# Mutations in a Minibinder Against the Phage Tail Tube Protein GTA-gp10

## Starting design

The target is GTA-gp10, a phage tail tube protein from *Aureimonas*; the chain used here may be one domain of it. Proteins of this family stack into the tube through which DNA leaves the particle.

Target sequence: MSKQTLSAGVAITLGDEEYELKASLKAATAVSNRFGGFANALAAVAGSDLAAIQFVVRQGVPLRDISSKDLDEVVWLAGTRHLMGDVMSYVTRLANGGRDPDLEGEEAEKAEEGAEGNG

The binder is a 90-residue helical minibinder.

Starting design: SDEELDKIYDLMEKFGRGVNEKARENPQAYLDEFYRELMELIDKIKDPEKRRRAREAVEKIRRKNPEAKSVFEVQAIKARILIAVKKILR

The predicted pose of the binder on its target:
């Protein structure tokens, strides 16, 4: 298939370091299986569920960059509230084939405006 | 401020717990309740420019998403709102 990744990373700050949550089919499958669907994953993240956020972050960060236990610790230290928006954004990308739904919405909005709406 | 953001996070958590049961039969009604409470918090933002920008950002998202047909869409819309409002309030 195409060399161009369908996945754009979501940057998160954990302590003094930045990590990129990378979208992939493997990550999407793992998250969907763990929570029984992406709606359940979003609900858990929005509820500040530490274990849920730790699990999702683990799917987005390569294990060769940091161990799972070290990653779980820095996630806890960063705080579930401060990570909530970024992790929810990552889950919505996983649910949307790795693409950012906001960019798709803005492109559709631009097309509507360019078509002069009512006319 | 951090206090204004904390109230937004409190709202996100309130509407995140049990959302799959509470929003299943009528996702849009659940989301409308979220919008109502959110706008109350936005109206209390002290900085008039941040208040105006936050209101505009939320209204733009509402216009792009005129109907939430599923629990997933409710949560996706909430996530977009959180990201936009966080950028304005930080």
């Amino acid at each position: 298939m195409s060399k161009q990744t369908l996945s754009a990373g979501v940057a998160i700050t954990l302590g003094d370091e930045e990590y990129e949550l990378k979208a992939s089919l493997k990550a999407a499958t793992a998250v969907s299986n763990r929570f029984g669907g992406f709606a359940n994953a979003l609900a858990a993240v929005a509820g500040s569920d530490l274990a849920a956020i730790q699990f999702v972050v683990r799917q987005g960060v390569p294990l060769r960059d940091i161990s799972s236990k070290d990653l779980d610790e820095v996630v806890w230290l960063a705080g579930t509230r401060h990570l909530m928006g970024d992790v929810m954004s990552y889950v919505t990308r996983l649910a949307n084939g790795g693409r950012d739904p906001d960019l798709e919405g803005e492109e559709a909005e631009k097309a509507e405006e360019g078509a002069e709406g009512n006319g | 401020s951090d206090e204004e953001l904390d109230k937004i996070y409190d709202l996100m958590e309130k509407f995140g717990r049990g959302v799959n049961e509470k929003a299943r039969e009528n996702p849009q009604a659940y989301l409308d309740e979220f919008y109502r409470e959110l706008m109350e918090l936005i109206d209390k933002i002290k900085d008039p420019e941040k208040r105006r920008r936050a209101r505009e950002a939320v209204e733009k998202i509402r216009r792009k998403n005129p109907e939430a047909k599923s629990v997933f869409e409710v949560q996706a819309i909430k996530a977009r709102i959180l990201i936009a409002v966080k950028k304005i309030l930080r």

Structures and binding effects alike are computed, not measured; however plausible they look, they remain predictions.

In the model, the binder lays helix 1 and helix 5 across target helices, with the loop after helix 1 reaching the same surface. On helix 1, the binder's D10 and E13 form salt bridges with the target's R81, and E13 also hydrogen-bonds to S48. Y9 rests against R81 and M84, and M12 against M84 and M88. In the loop, V19 meets A43 and N20 hydrogen-bonds to N40. On helix 5, F72 sits among F38, A39, L42 and A95, while A79, L82 and I83 line the stretch from M84 to S89. R80 pairs with D102, and K86 hydrogen-bonds to the backbone of H82.

Each step below starts from the best design so far, and its mutations are carried forward only if the modelled interface improves.

## Step 1: R80Y + L82E

With R80Y + L82E, both on helix 5, the modelled interface deteriorates sharply. R80 had paired with the target's D102, and L82 had rested against M84 and G85. The variant no longer settles into a reliable placement, so no new contacts can be read. A likely reason is charge: tyrosine cannot replace arginine's salt bridge, and glutamate puts a charge where a greasy side chain met M84. The two effects cannot be separated.

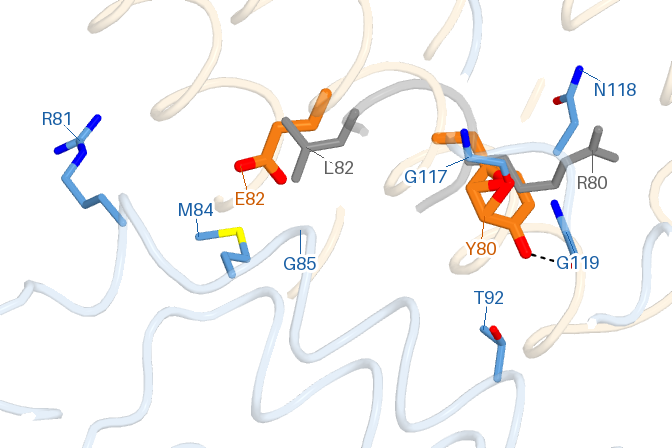
Binder mutations R80Y and L82E, with old side chains in gray, new ones in orange, and target residues including R81, M84 and G85 in blue. The close-ups each come from a single predicted structure, whose polar contacts are dashed; the text counts only contacts that most of the models share.

## Step 2: K64E + A79I

K64E on helix 4, joined by A79I on helix 5, makes the modelled interface deteriorate. Position 64 has no steady target contact before or after. I79 still rests against the target's M88, as alanine did, but nearby L82 loses G85 and K86 loses its hydrogen bond to the backbone of H82. The bulkier isoleucine may disturb these neighbors, though K64E could also contribute.

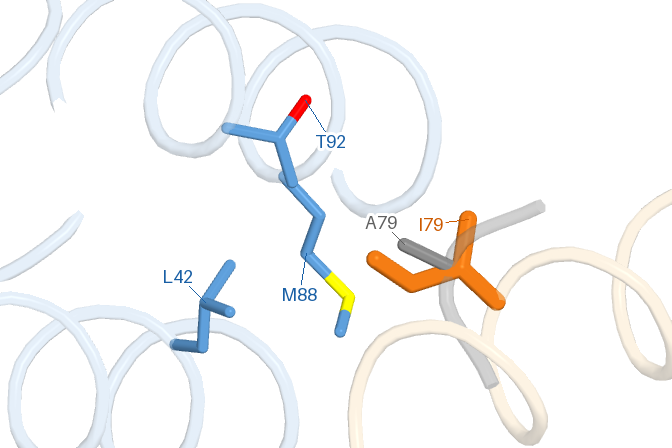
Binder mutation A79I beside the target's L42, M88 and T92.

## Step 3: Y9H + E13M

The modelled interface deteriorates under Y9H + E13M, a pair on helix 1. H9 gains a hydrogen bond to the backbone of the target's R81 but gives up M84. M13 still touches S48 and now lies against R81 and M84, yet the hydrogen bond to S48 and the salt bridge with R81 are gone. Methionine has no charge to offer R81, which probably matters here.

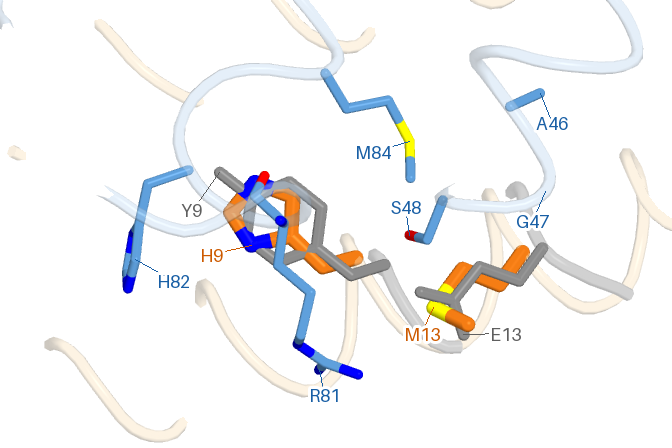
Binder mutations Y9H and E13M near the target's S48, R81 and M84.

## Step 4: Y9K + K86M

Y9K + K86M causes a sharp deterioration of the modelled interface. K9 hydrogen-bonds to the backbone of the target's R81 and stays against that residue, but it loses M84. M86 merely grazes H82 and G85 in place of K86's hydrogen bond. Elsewhere the binder gains: D6 forms a salt bridge and a backbone hydrogen bond with R81, and V71 meets A39. These gains do not compensate, perhaps because lysine sets a second positive charge beside R81.

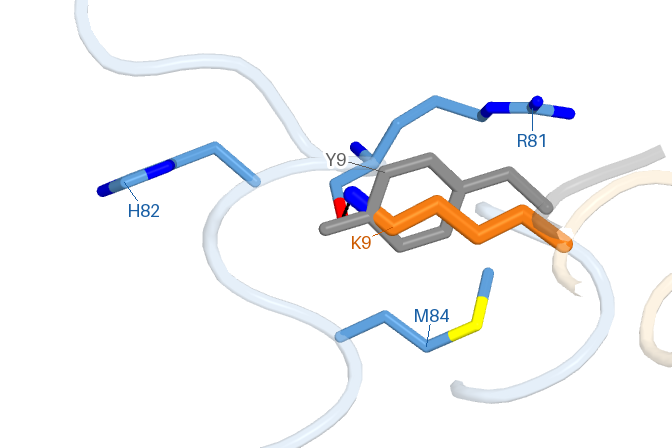
Binder mutation Y9K near the target's R81, H82 and M84.

## Step 5: K64R

K64R, a single mutation on helix 4, leaves the modelled interface about where it was, and K64 is kept. Lysine had no steady partner, whereas R64 forms salt bridges with the target's E106 and E109. Opposite charges explain the new pairing, but the contacts do not show why it brings no predicted gain.

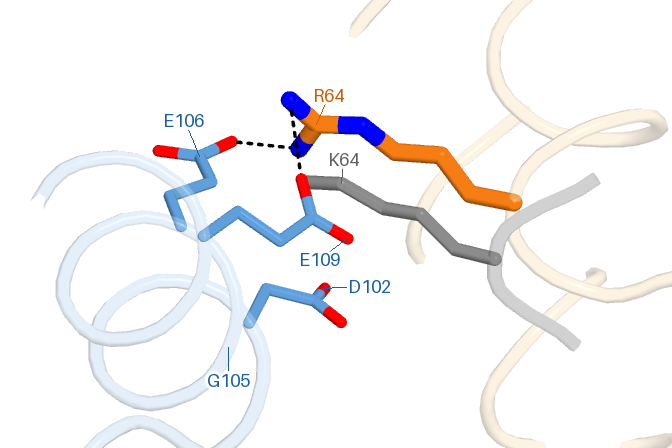
Binder mutation K64R near the target's D102, G105, E106 and E109.

## Step 6: Y9F + L82M

Y9F + L82M, one mutation on each main contact helix, makes the modelled interface deteriorate. F9 keeps its place against the target's R81 but loses M84; M82 keeps G85 and loses M84 as well. Both side chains remain largely greasy, so the common loss of M84 is the likeliest explanation, without showing which mutation costs more.

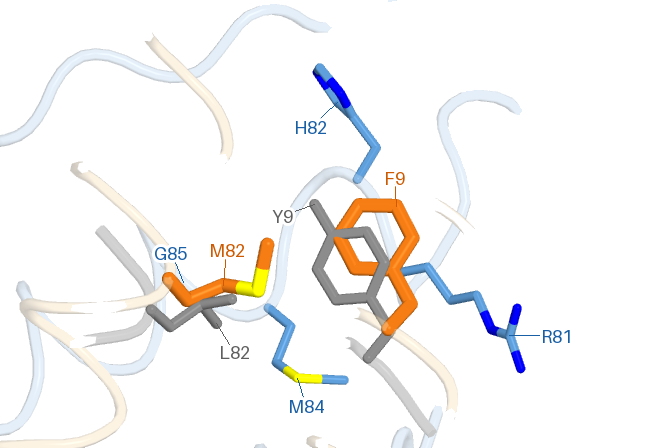
Binder mutations Y9F and L82M near the target's R81, M84 and G85.

## Step 7: R80K + K87R

With R80K + K87R on helix 5, the modelled interface improves, and both mutations enter the best design so far. K80 preserves both the contact and the salt bridge with the target's D102, as expected when one positive side chain replaces another. Position 87 has no steady target contact in either form. K64, unchanged, now pairs with E106. The contacts do not settle which mutation brings the improvement.

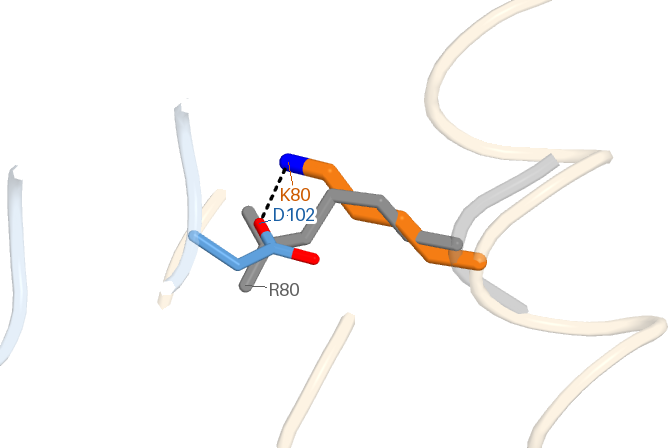
Binder mutation R80K beside the target's D102.

## Step 8: E40P + F72L + I83K

The modelled interface improves with E40P + F72L + I83K, and all three mutations are carried forward. Position 40, on helix 3, has no steady target contact. On helix 5, L72 stays against the target's F38, L42 and A95 but gives up A39 and T92. K83 remains against G85 and adds a salt bridge with D86 and a hydrogen bond to S89. K64 loses E106, and L82 loses G85. Lysine's charge opposite D86 may help, but no variant isolates it.

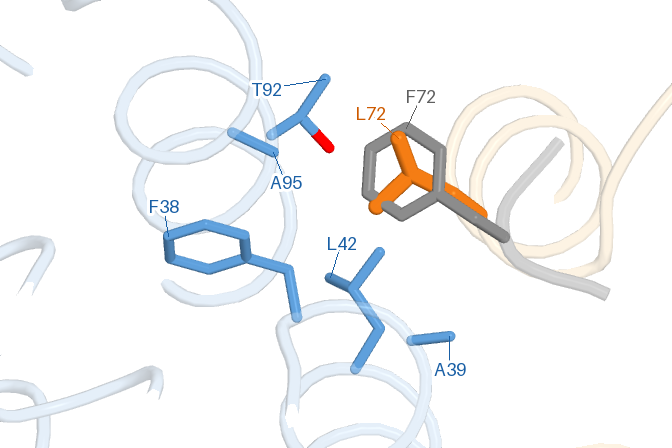
Binder mutation F72L among the target's F38, A39, L42, T92 and A95.

## Step 9: G16L + R24Q

G16L + R24Q makes the modelled interface deteriorate sharply. G16, on helix 1, had only brushed the target's A43 and A46, and R24, on helix 2, had lightly touched N40. The variant has no dependable placement. Leucine is much larger than glycine and may not fit so close to the target, though R24Q changes at the same time.

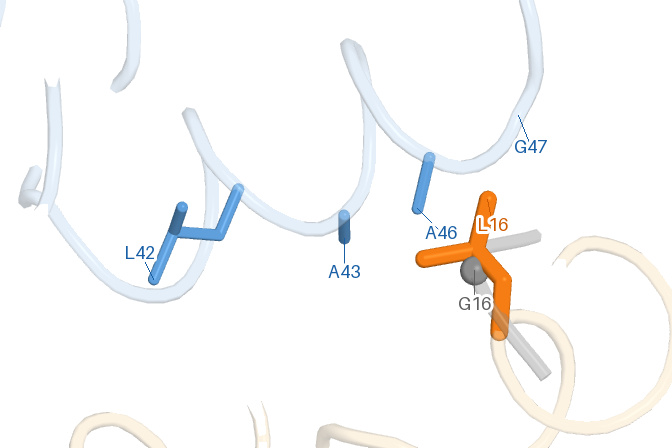
Binder mutation G16L near the target's L42, A43, A46 and G47.

## Step 10: G16W + R24S

For G16W + R24S, the modelled interface again deteriorates sharply, and the predicted placement is lost. The same light contacts are at stake: G16 with the target's A43 and A46, R24 with N40. Tryptophan is bulkier still, which fits the idea of a tight space at position 16. Position 24 has changed both times, so its share remains open.

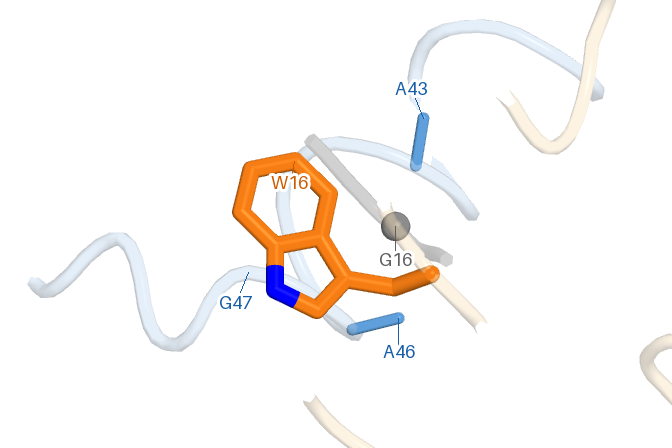
Binder mutation G16W near the target's A43, A46 and G47.

## Step 11: M12A + E13D + L82S

M12A + E13D + L82S brings a sharp deterioration of the modelled interface. Before the change, M12 rested against the target's M84 and M88, L82 against M84, and E13 against G47 and S48, with a hydrogen bond to S48 and a salt bridge with R81. No trustworthy placement remains. Aspartate keeps the charge on a shorter side chain, while alanine and serine offer little greasy surface to the methionines; that loss of surface is a plausible cause.

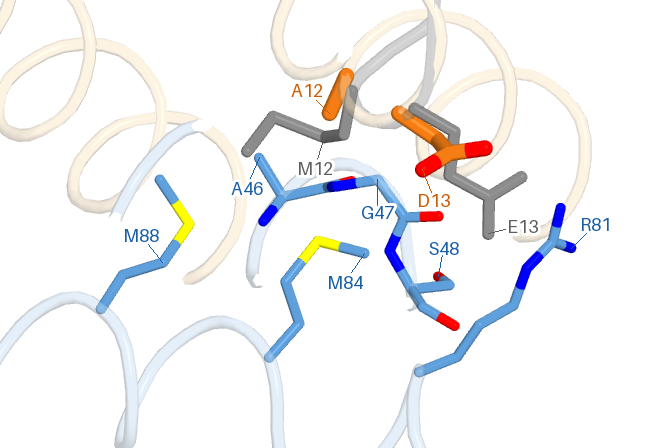
Binder mutations M12A and E13D, laid onto the earlier design's pose, near the target's S48, R81, M84 and M88.

## Step 12: V71A + L82A

The modelled interface deteriorates sharply with V71A + L82A on helix 5. V71 had rested against the target's A39, which A71 only skims. L82 had covered M84; A82 leaves it and just reaches G85. K64 gains a salt bridge with E109, but this does not rescue the design. Two smaller side chains probably leave too little greasy contact.

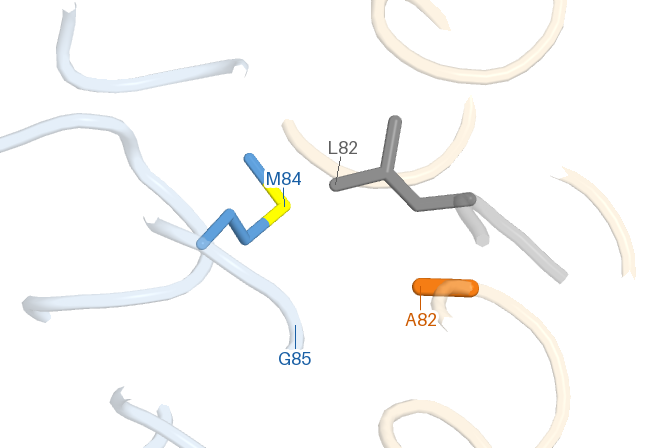
Binder mutation L82A near the target's M84 and G85.

## Step 13: E13P + L82E

E13P + L82E leads to a sharp deterioration of the modelled interface, with no reliable placement. The best design so far uses E13 to hold the target's G47, S48 and R81, and L82 to cover M84. Proline cannot form the salt bridge with R81 and tends to disrupt helices, a likely problem on helix 1. L82E may add to the damage.

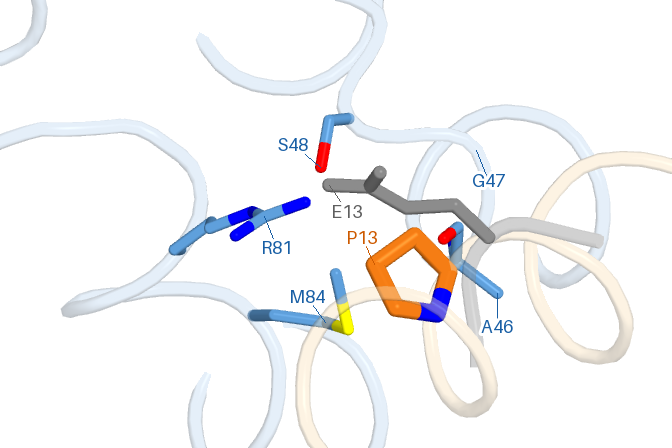
Binder mutation E13P, laid onto the earlier design's pose, near the target's G47, S48, R81 and M84.

## Step 14: A76S

A76S, alone on helix 5, makes the modelled interface deteriorate. Alanine and serine both make only light contact with the target's T92, so the contacts do not explain the loss. Serine's added polarity may be unwelcome here, but that is a tentative reading.

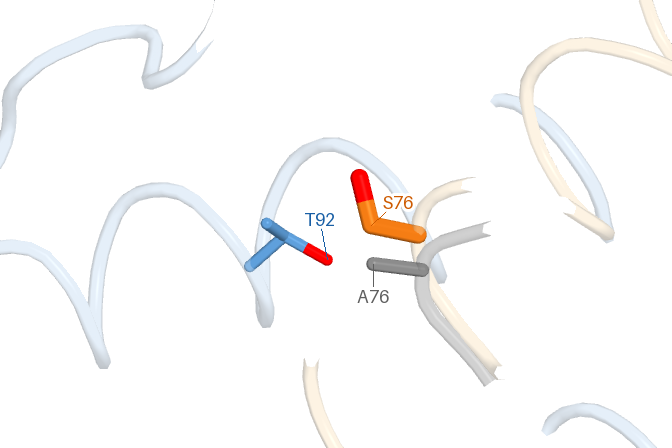
Binder mutation A76S beside the target's T92.

## Step 15: A79L

A79L, also a single mutation on helix 5, improves the modelled interface and joins the best design so far. Alanine had met only the target's M88; L79 also reaches G85 and S89. Q75 now rests against A43. In exchange, L72 loses A95, and K83 loses both G85 and its salt bridge with D86. Leucine's larger greasy surface probably outweighs those losses.

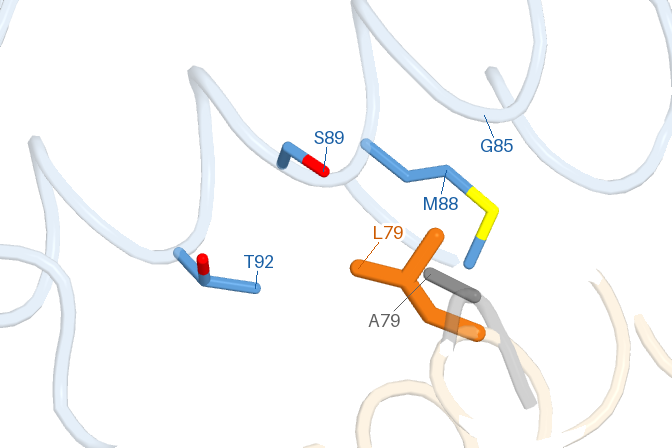
Binder mutation A79L near the target's G85, M88, S89 and T92.

## Step 16: R17Y + L79K + K86L

With R17Y + L79K + K86L, the modelled interface deteriorates sharply. On helix 1, Y17 touches the target's A44 and G47 but lacks R17's hydrogen bond to the backbone of G47. K79 loses G85, keeps M88 and S89, and forms salt bridges with D100 and D102. L86 has no steady contact, where K86 had lightly touched H82. K83 gains a hydrogen bond to S89, while V19 loses A43 and L72 loses L42. The new charge pairs evidently do not make up for the rest, perhaps because lysine is less greasy than leucine.

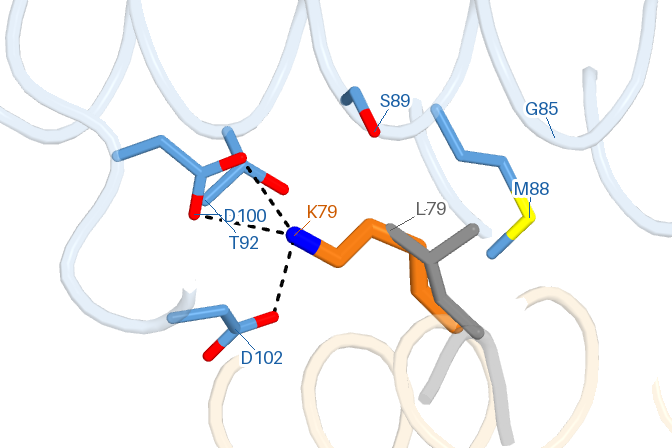
Binder mutation L79K near the target's M88, S89, D100 and D102.

## Step 17: R17Y + R24L + L72V

R17Y + R24L + L72V also makes the modelled interface deteriorate sharply, and the binder shifts on the target. Y17 no longer holds G47; its backbone instead hydrogen-bonds with the backbone of A43. L24 loses the light touch on N40, and V72 keeps A39 but not F38 or L42. Q75 loses A43, although K83 gains a hydrogen bond to S89. Valine's smaller side chain may contribute, but the shift blurs any single cause.

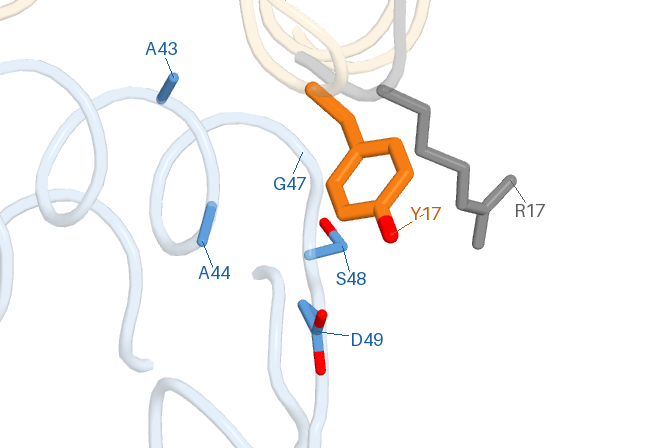
Binder mutation R17Y near the target's A43, A44, G47 and S48.

## Final design

The best design overall is the one from step 15, carrying E40P + F72L + A79L + R80K + I83K + K87R. Its modelled interface is far better than that of the starting design.

Final design: SDEELDKIYDLMEKFGRGVNEKARENPQAYLDEFYRELMPLIDKIKDPEKRRRAREAVEKIRRKNPEAKSVLEVQAIKLKILKAVKRILR

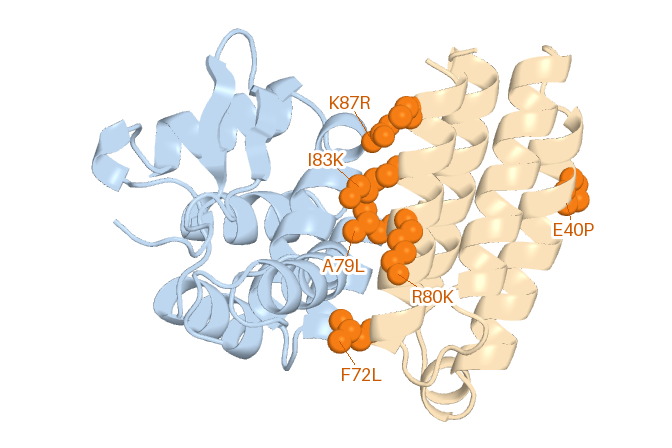
The whole final complex, with the target in pale blue, the binder in pale orange, and side chains that differ from the start as orange spheres.

## What this target wants from a binder

The predictions favor a binder that joins an acidic, partly greasy helix 1 to a mostly greasy helix 5. On helix 1, D6, D10 and E13 surround the target's positive R81. E13 also holds S48, and every replacement tried there accompanies a deterioration, so glutamate is the safest choice. Y9 should stay tyrosine: histidine, lysine and phenylalanine all lose M84 in combinations that do worse. M12 supplies greasy contact to M84 and M88, and R17 holds the backbone of G47; their replacements fail too, but only alongside other mutations.

On helix 5, leucine at 79 has the clearest support, because it improves the prediction on its own. Isoleucine and lysine there appear only in combinations that do worse. L82 should remain leucine to cover M84, since every substitute tried coincides with a loss. V71 and L72 provide greasy contact around F38, A39 and L42. A positive residue at 80 can pair with D102, though the final model does not show that pairing confidently.

The predictions advise against large side chains at G16, with some doubt because R24 changed each time, and against serine at A76. They also caution against chasing salt bridges for their own sake: K64R gains them without a predicted benefit, and L79K gains them in a design that does far worse. Against this surface, greasy coverage of M84 and M88, together with acidic partners for R81, looks like the sounder foundation.